# Redesigning a nanobody against a DUF1566 protein

The target is a DUF1566 domain-containing protein from Celeribacter baekdonensis.

Target sequence: MTDQTSGLVWQRCAVGMEWAANESRCIGEPEGLDLNAAHDAAANAAGGWRVPTGAELETLLFDTCEGPKIDSTAFPNISSSDFGDGANFWTSTEAMPGMFYYFEFMHGYVDMHSPGFTLSALLVRDQ

Starting nanobody, numbered sequentially: EVQLQESGGGLVQAGGSLRLSCAASGRTFDIRGVGWFRQAPGKEREFVAEISVNDGKRYYADSVKGRFTISRDNAKNTVYLQMNSLKPEDTAVYYCAASPKEKHHFDYWGQGTQVTVSS

Structure prediction before any mutation:
Amino acid sequence: MTDQTSGLVWQRCAVGMEWAANESRCIGEPEGLDLNAAHDAAANAAGGWRVPTGAELETLLFDTCEGPKIDSTAFPNISSSDFGDGANFWTSTEAMPGMFYYFEFMHGYVDMHSPGFTLSALLVRDQ
Amino acid sequence: EVQLQESGGGLVQAGGSLRLSCAASGRTFDIRGVGWFRQAPGKEREFVAEISVNDGKRYYADSVKGRFTISRDNAKNTVYLQMNSLKPEDTAVYYCAASPKEKHHFDYWGQGTQVTVSS
Repeated sequence: MTDQTSGLVWQRCAVGMEWAANESRCIGEPEGLDLNAAHDAAANAAGGWRVPTGAELETLLFDTCEGPKIDSTAFPNISSSDFGDGANFWTSTEAMPGMFYYFEFMHGYVDMHSPGFTLSALLVRDQ
Repeated sequence: EVQLQESGGGLVQAGGSLRLSCAASGRTFDIRGVGWFRQAPGKEREFVAEISVNDGKRYYADSVKGRFTISRDNAKNTVYLQMNSLKPEDTAVYYCAASPKEKHHFDYWGQGTQVTVSS
């Protein structure tokens, strides 16, 4: 999915899931990845994919009354029960040496963890 | 309110060992994780190790893997950092920190204990 404002291209599904065009949703379960594994997944995906920065991922925040704080038209099941409890997504941005930011989309806030923690990843690339 | 107190710091020669202790008191039932951070003069405070209260998983900075071990004594609300094969680069003030329930960032901090590794 291309964001016309930023010119970034986003995968619509968390790593570990696949887009099902005939159902207009992601199939499968998000893969649990530490940050190095998330970077490896991006590198292995071919096409210049990467783990987004905190600033890039923040652009996906969407104020909703209930449910995940992300555009559900563009990302129809990124943080529902179909993704499990962890609507928590890595960024490549260090909060401090050895601690990286991640976004929690269920409530729309940021937290941080050491890179060995297991979270989901949503990949981005330049156009 | 959680209170954290570090102990066990000191002067040691390179290749030596030290064990740091972090005793927690107060509302300790609200703690999700306990970690160790360090700050050398002129540098940013950096992550060293963490243990999760819920599942006991342990996390280490790459610079200390294989040399440092974090552990927890649940009965005493005490977390330890065993530091082996110490290097001059490990010289820093070491801080114990705790994250509140449902968070991963650390809100509670101890006063720090100095570790000095001489060559």

All structures here are computed, and every effect on binding is a prediction rather than a measurement.

## 1. Tyr59 to Leu, Lys103 to Arg

The binder's Tyr59, in CDR2, rests against the target's His113, Gly116 and Phe117, while Lys103 in CDR3 just grazes target Asp111.

This variant scores far below the starting design, which remains the template. It has no reliable modelled pose. Leucine lacks tyrosine's flat ring and hydroxyl, which may matter here, but either swap could be responsible.

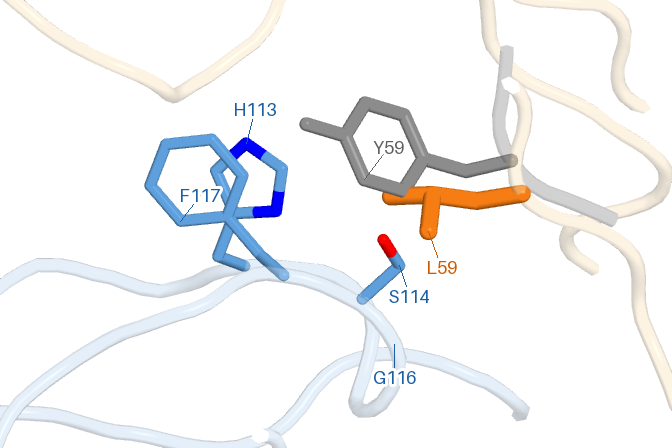
Tyr59 to Leu near His113, Ser114, Gly116 and Phe117, with the old side chain gray, the new one orange and target residues blue. Here and below, any dashes link polar atoms that lie close in one sampled model; only those that persist from model to model count as bonds in the text.

## 2. Glu50 to Gln, Tyr59 to Leu

Glu50, also in CDR2, hydrogen-bonds to the target's His113, which Tyr59 touches too.

The pair lands far below the template, with no dependable placement on the target. Glutamine keeps glutamate's length but loses its charge. Because Leu59 comes along again, the cost of that lost charge is unclear.

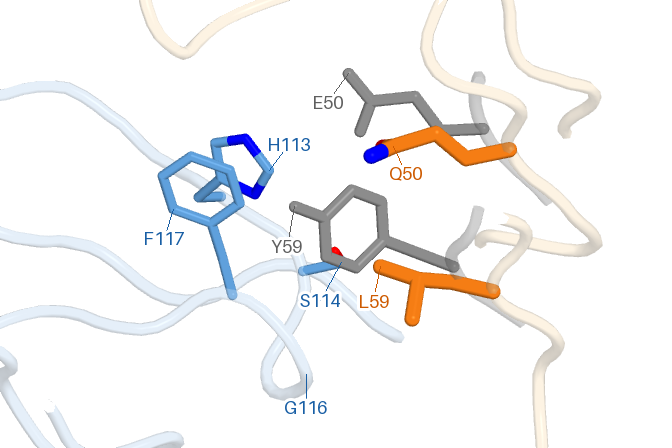
Glu50 to Gln and Tyr59 to Leu beside target His113, Ser114, Gly116 and Phe117.

## 3. Glu50 to Asn, Tyr59 to Ala

These swaps shorten both Glu50, with its bond to target His113, and Tyr59, which covers Gly116 and Phe117.

Again the variant scores far below the template, and its pose is uncertain. Asparagine may fall short of His113, and alanine offers little to replace an aromatic ring.

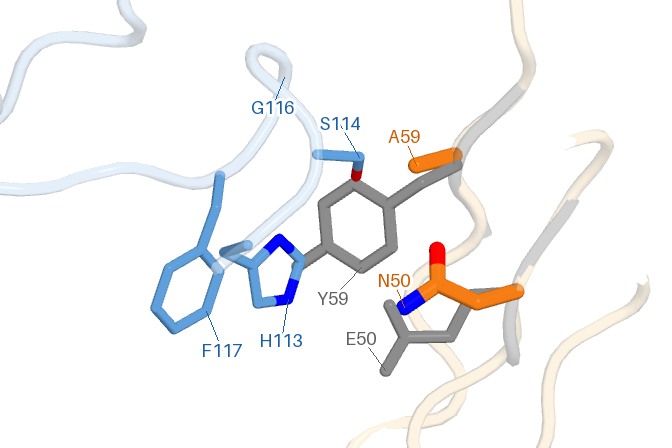
Glu50 to Asn and Tyr59 to Ala, laid onto the template's pose near target His113, Ser114, Gly116 and Phe117.

## 4. Glu50 to Asp, Glu102 to Gln

Glu50, the partner of target His113, keeps its charge but loses a carbon. The binder's Glu102, in CDR3, only brushes target Tyr109.

The result falls far below the template, without a trustworthy pose. Since Glu102 contributes so little contact, the shorter reach at position 50 is the likelier cause.

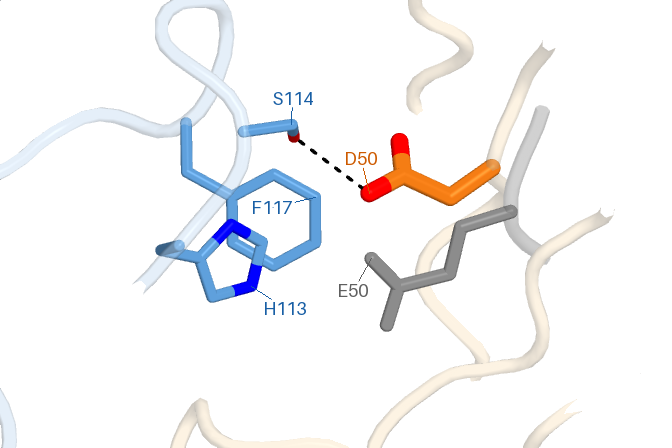
Glu50 to Asp near target His113, Ser114 and Phe117.

## 5. Tyr59 to Asp, His105 to Arg

Tyr59 lies against the target's His113, Gly116 and Phe117. His105, in CDR3, hydrogen-bonds to target Asp111 through both backbone and side chain, and touches Met112.

This variant scores above the template and replaces it, carrying both swaps forward. Asp59 hydrogen-bonds to the target's Ser114 and the backbone of Gly116, while still touching Phe117. Arg105 keeps the backbone bond to Asp111 and the contact with Met112.

Elsewhere, binder Arg32 gains a salt bridge to Asp111 and Glu50 bonds to the Ser114 backbone, though His104 loses hold of target Tyr102. A short carboxylate plausibly suits the hydrogen-bond donors of this target loop, but the two swaps share the credit.

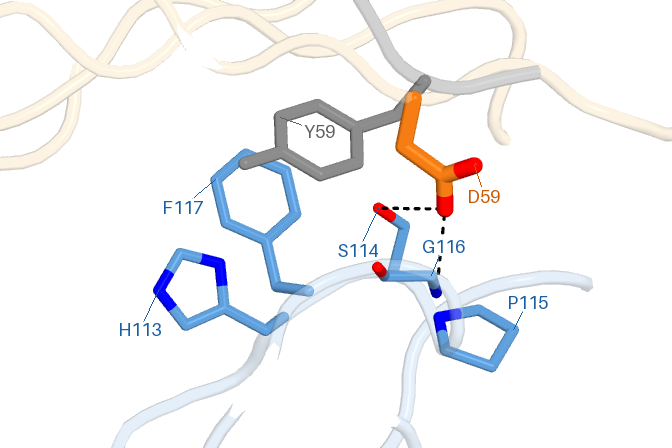
Tyr59 to Asp beside target His113, Ser114, Pro115, Gly116 and Phe117.

## 6. Ile51 to Leu, Asp59 to Asn

In CDR2, Ile51 has no lasting contact with the target, whereas Asp59 bonds to its Ser114 and Gly116.

The variant comes in far below the template and cannot be placed with confidence. Asparagine is a weaker hydrogen-bond acceptor than aspartate, which could loosen the grip on the loop. Leu51 might also disturb the nanobody's own packing.

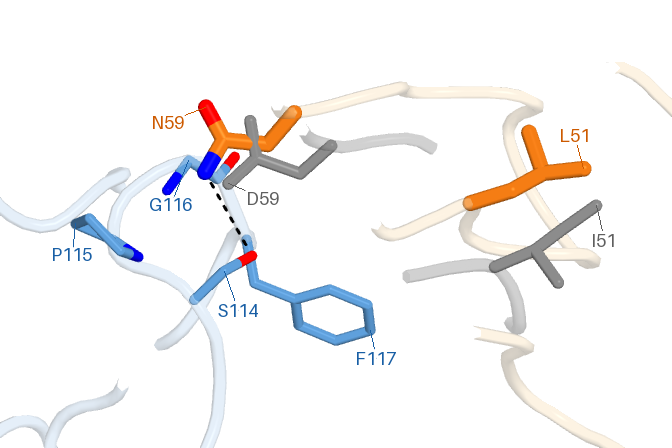
Ile51 to Leu and Asp59 to Asn near target Ser114, Pro115, Gly116 and Phe117.

## 7. Asp59 to Tyr, Glu102 to Gly

Asp59, bonded to target Ser114 and Gly116, reverts to tyrosine. Glu102 gives up the side chain that skims target Tyr109.

This combination scores far below the template, and no reliable pose emerges. Losing the aspartate's bonds may hurt, but tyrosine did allow a pose in the starting design, so a more flexible CDR3 with Gly102 is also a suspect.

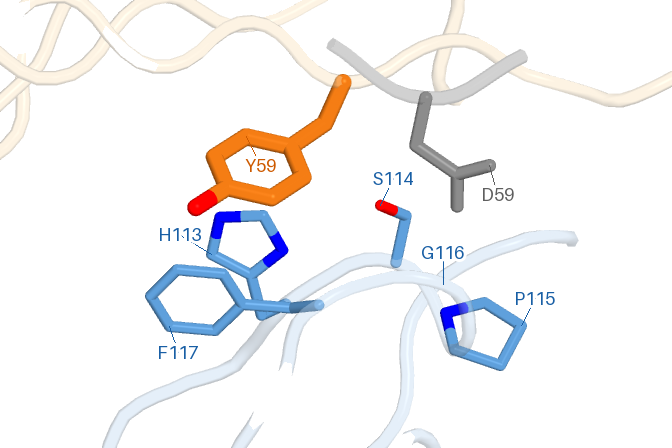
Asp59 to Tyr near target His113, Ser114, Pro115, Gly116 and Phe117.

## 8. Arg58 to Leu, Ser99 to Lys

Both binder residues are marginal contacts: Arg58 in CDR2 grazes target Phe117, and Ser99 in CDR3 grazes Asp111.

Together the swaps score far below the template, leaving the pose unresolved. Such faint contacts do not explain the drop. A long lysine may simply not fit at the base of CDR3.

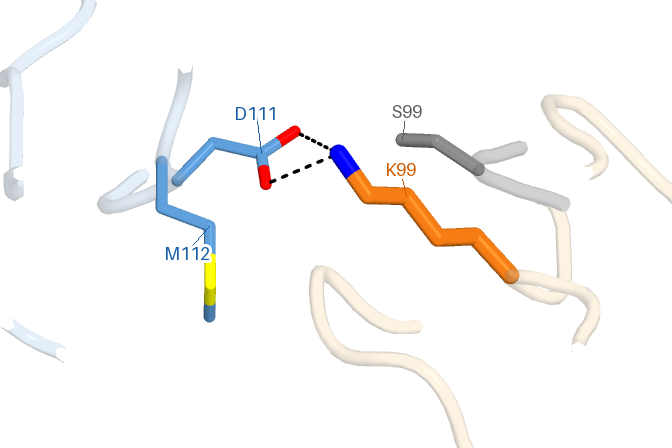
Ser99 to Lys near target Asp111 and Met112.

## 9. Phe29 to Ser

Phe29 sits in the binder's CDR1 and makes no consistent contact with the target.

On its own, this swap scores above the template and is kept. Ser29 does not engage the target either, although framework Glu46 regains a contact with target Pro97 that was lost in variant 5. The benefit is presumably indirect, perhaps through the shape of CDR1.

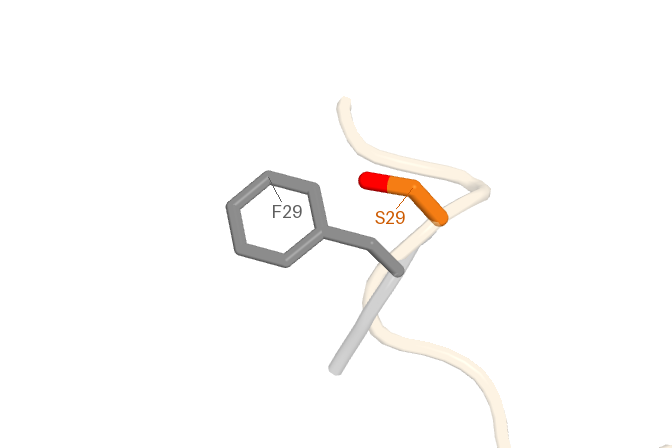
Phe29 to Ser, with no target residue close enough to draw.

## 10. Lys57 to Trp, Pro100 to Asp

Lys57, in CDR2, leans on the target's Phe117. Pro100, in CDR3, stays clear of the target.

The variant ends up far below the template. Trp57 spreads across the target's His113, Gly116 and Phe117, and Asp100 finds no steady partner. Glu50 loses its contact with Phe117 and its bond to the Ser114 backbone. The tryptophan may crowd Glu50, or CDR3 may miss proline's rigidity.

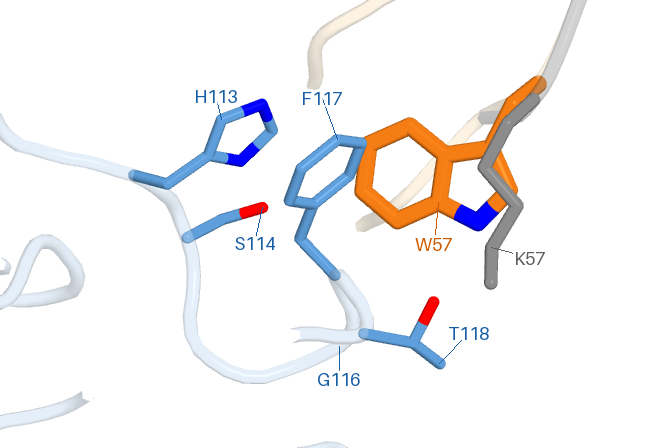
Lys57 to Trp beside target His113, Ser114, Gly116, Phe117 and Thr118.

## 11. Lys57 to Trp, Lys101 to Arg

The same swap at Lys57, next to target Phe117, is paired with one at Lys101, a CDR3 residue with no stable target contact.

It too scores far below the template. Trp57 covers the same patch and Arg101 stays off the target. Glu50 suffers the same losses, and binder Ser52 leaves Phe117. Tryptophan seems to displace its neighbors, though that need not be what causes the drop.

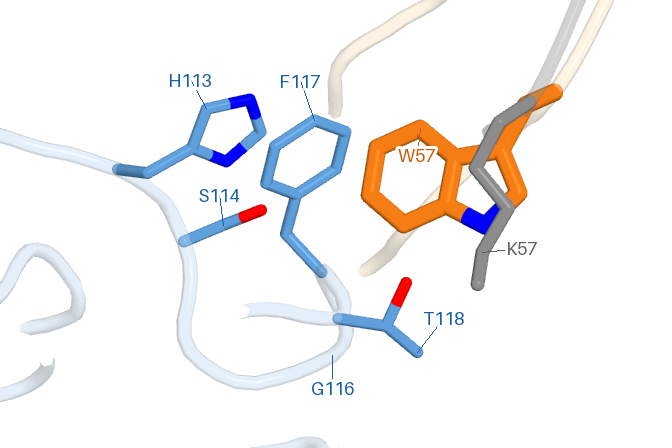
Lys57 to Trp near target His113, Ser114, Gly116 and Phe117.

## 12. Lys57 to Trp, Asp59 to Ala

Lys57 and Asp59 both touch the target's Phe117, and Asp59 also bonds to Ser114 and Gly116.

Far below the template, this variant has no credible pose. Alanine cannot make the aspartate's hydrogen bonds. The other Trp57 variants did settle on the target, which points toward the loss of Asp59.

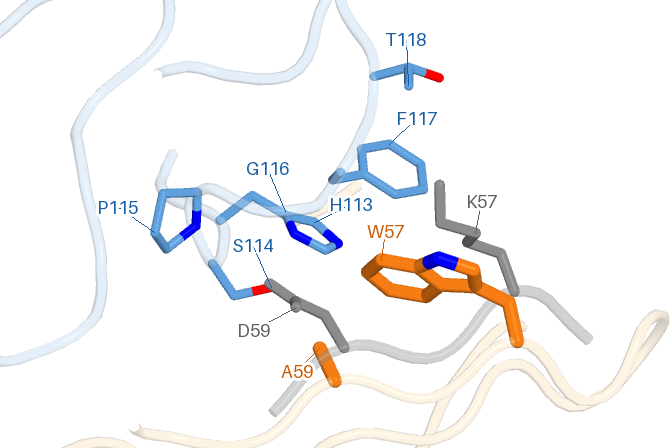
Lys57 to Trp and Asp59 to Ala near target His113, Ser114, Gly116 and Phe117.

## 13. Ser52 to Gly, Arg105 to Lys

Ser52, in CDR2, touches target Phe117. In the current template, Arg105 lies against the target's Tyr102, Asp111 and His113, and hydrogen-bonds to Asp111 and the Met112 backbone.

This one scores below the template. Gly52 hardly reaches Phe117, and Lys105 retains only the backbone bond to Asp111. Positive charge alone appears not to replace arginine's broad, hydrogen-bonding guanidinium group, though Gly52 may add to the loss.

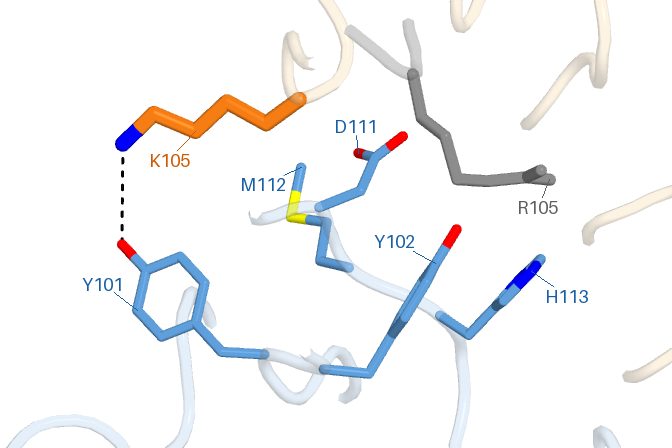
Arg105 to Lys near target Tyr102, Asp111, Met112 and His113.

## 14. Glu50 to Asp, Phe106 to Asp

Glu50 now bonds to the target's His113 and Ser114, including the Ser114 backbone, and touches Phe117. Phe106, in CDR3, sits against target Met99.

The variant drops far below the template. Asp50 keeps only the bond to the Ser114 side chain, Asp106 makes no lasting contact, and binder Lys57 and Asp59 both come off Phe117. Aspartate looks too short at position 50 and too polar beside a methionine.

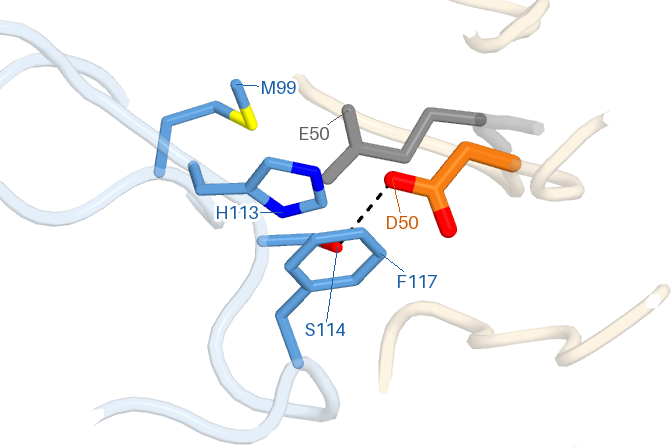
Glu50 to Asp near target Met99, His113, Ser114 and Phe117.

## 15. Glu50 to Pro, Arg105 to Pro

Prolines replace Glu50, bonded to target His113 and Ser114, and Arg105, whose backbone bonds to target Asp111.

The score is far below the template's, and the pose is unreliable. Proline has neither a polar side chain nor a backbone NH, so it probably breaks these bonds and may distort the binder as well.

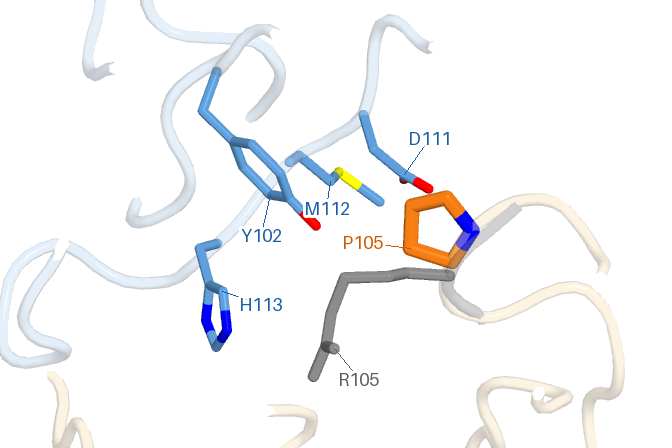
Arg105 to Pro, laid onto the template's pose near target Tyr102, Asp111, Met112 and His113.

## 16. Ser99 to Ala

This swap removes the hydroxyl from the binder's Ser99, which has no steady target contact in this template.

It scores below the template. Ala99 stays off the target too, but Lys57 loses contact with target Phe117, and Arg105 with His113. The hydroxyl may help hold CDR3 in shape.

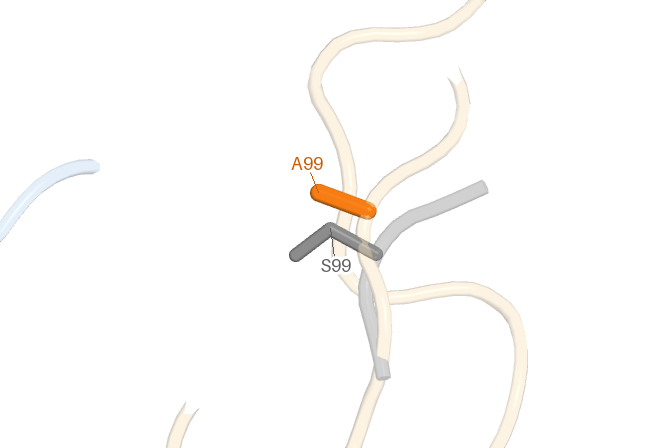
Ser99 to Ala, with no target residue within drawing range.

## 17. Lys57 to Trp, Lys103 to Gly

Lys57 rests on the target's Phe117, while Lys103 makes only glancing contact with Asp111.

The pair scores above the template and becomes the new one. Trp57 again covers His113, Gly116 and Phe117, and Gly103 still just skims Asp111. Glu50 loses its bond to His113 but keeps its hold on the Ser114 backbone, unlike in variants 10 and 11. Binder Phe37 and Arg45 lose contact with target Met99 and Met96, respectively.

Since Trp57 makes the same contacts in those lower-scoring variants, the accompanying swap appears to matter. Glycine may let CDR3 adjust, but neither swap is tested alone.

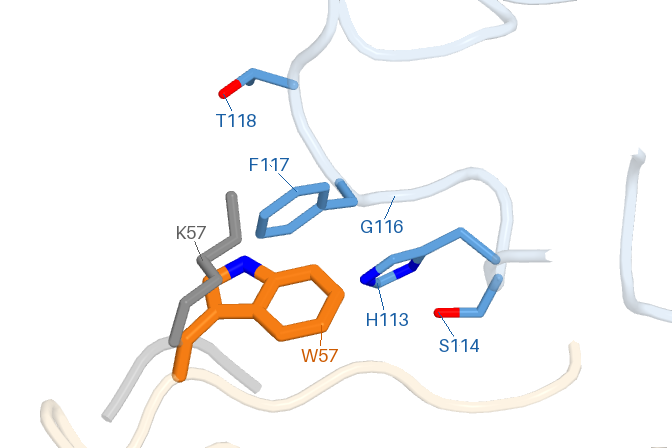
Lys57 to Trp alongside target His113, Ser114, Gly116, Phe117 and Thr118.

## 18. Glu50 to Asp, His104 to Phe

Glu50 bonds to both the side chain and backbone of target Ser114. His104, in CDR3, touches and hydrogen-bonds to target Asp111.

This variant scores far below the template. Asp50 misses the Ser114 backbone. Phe104 touches His113 and bonds to Asp111 only through its backbone, while Arg105 loses its bonds to Met112 and His113. Both swaps remove polar contacts, so either could explain the fall.

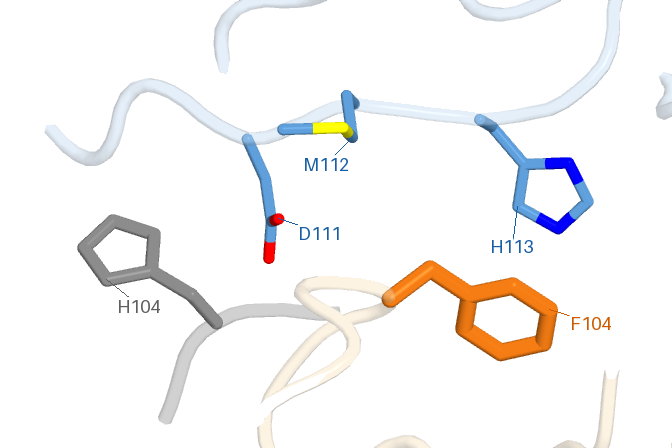
His104 to Phe near target Asp111, Met112 and His113, with the old binder laid onto the new pose.

## What this target wants

The best design is variant 17, carrying Ser29, Trp57, Asp59, Gly103 and Arg105. It scores far above the starting nanobody, and its predicted interface is confident.

Final sequence: EVQLQESGGGLVQAGGSLRLSCAASGRTSDIRGVGWFRQAPGKEREFVAEISVNDGWRDYADSVKGRFTISRDNAKNTVYLQMNSLKPEDTAVYYCAASPKEGHRFDYWGQGTQVTVSS

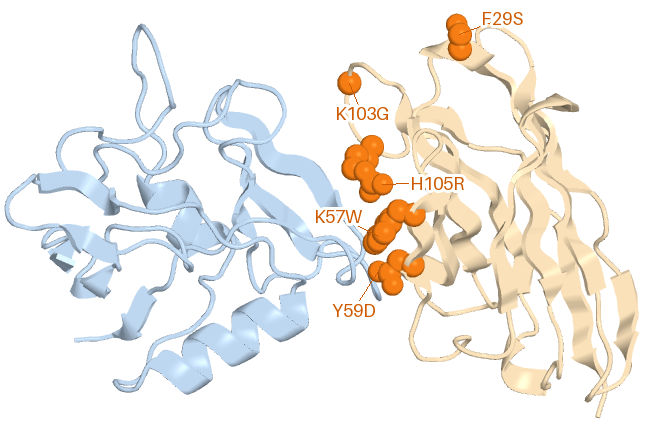
The final complex, with the target pale blue, the binder pale orange and side chains that differ from the start as orange spheres.

The predictions favor a binder that grips the target from Asp111 to Phe117. Along the strand, they favor polar His104 against Asp111, and Arg105 bonding to Asp111, Met112 and His113. At the following loop, they favor a long carboxylate, Glu50, for Ser114 and a short one, Asp59, for Ser114 and the Gly116 backbone. Trp57 supplies a broad aromatic cover for His113, Gly116 and Phe117, but comes out ahead only alongside Gly103.

The remaining contacts are largely nonpolar. Binder Phe106 meets target Met99 and Met112, while framework Phe37, Glu44, Glu46 and Phe47 hold the loop from Met96 to Met99, with a backbone bond between Phe47 and Pro97. Away from direct contact, single swaps favor serine over phenylalanine at binder position 29 and over alanine at 99.

The models argue against shortening or neutralizing Glu50, replacing Asp59, putting lysine or proline at 105, or trading Phe106 for an acid. These warnings all come from paired swaps, so each is provisional.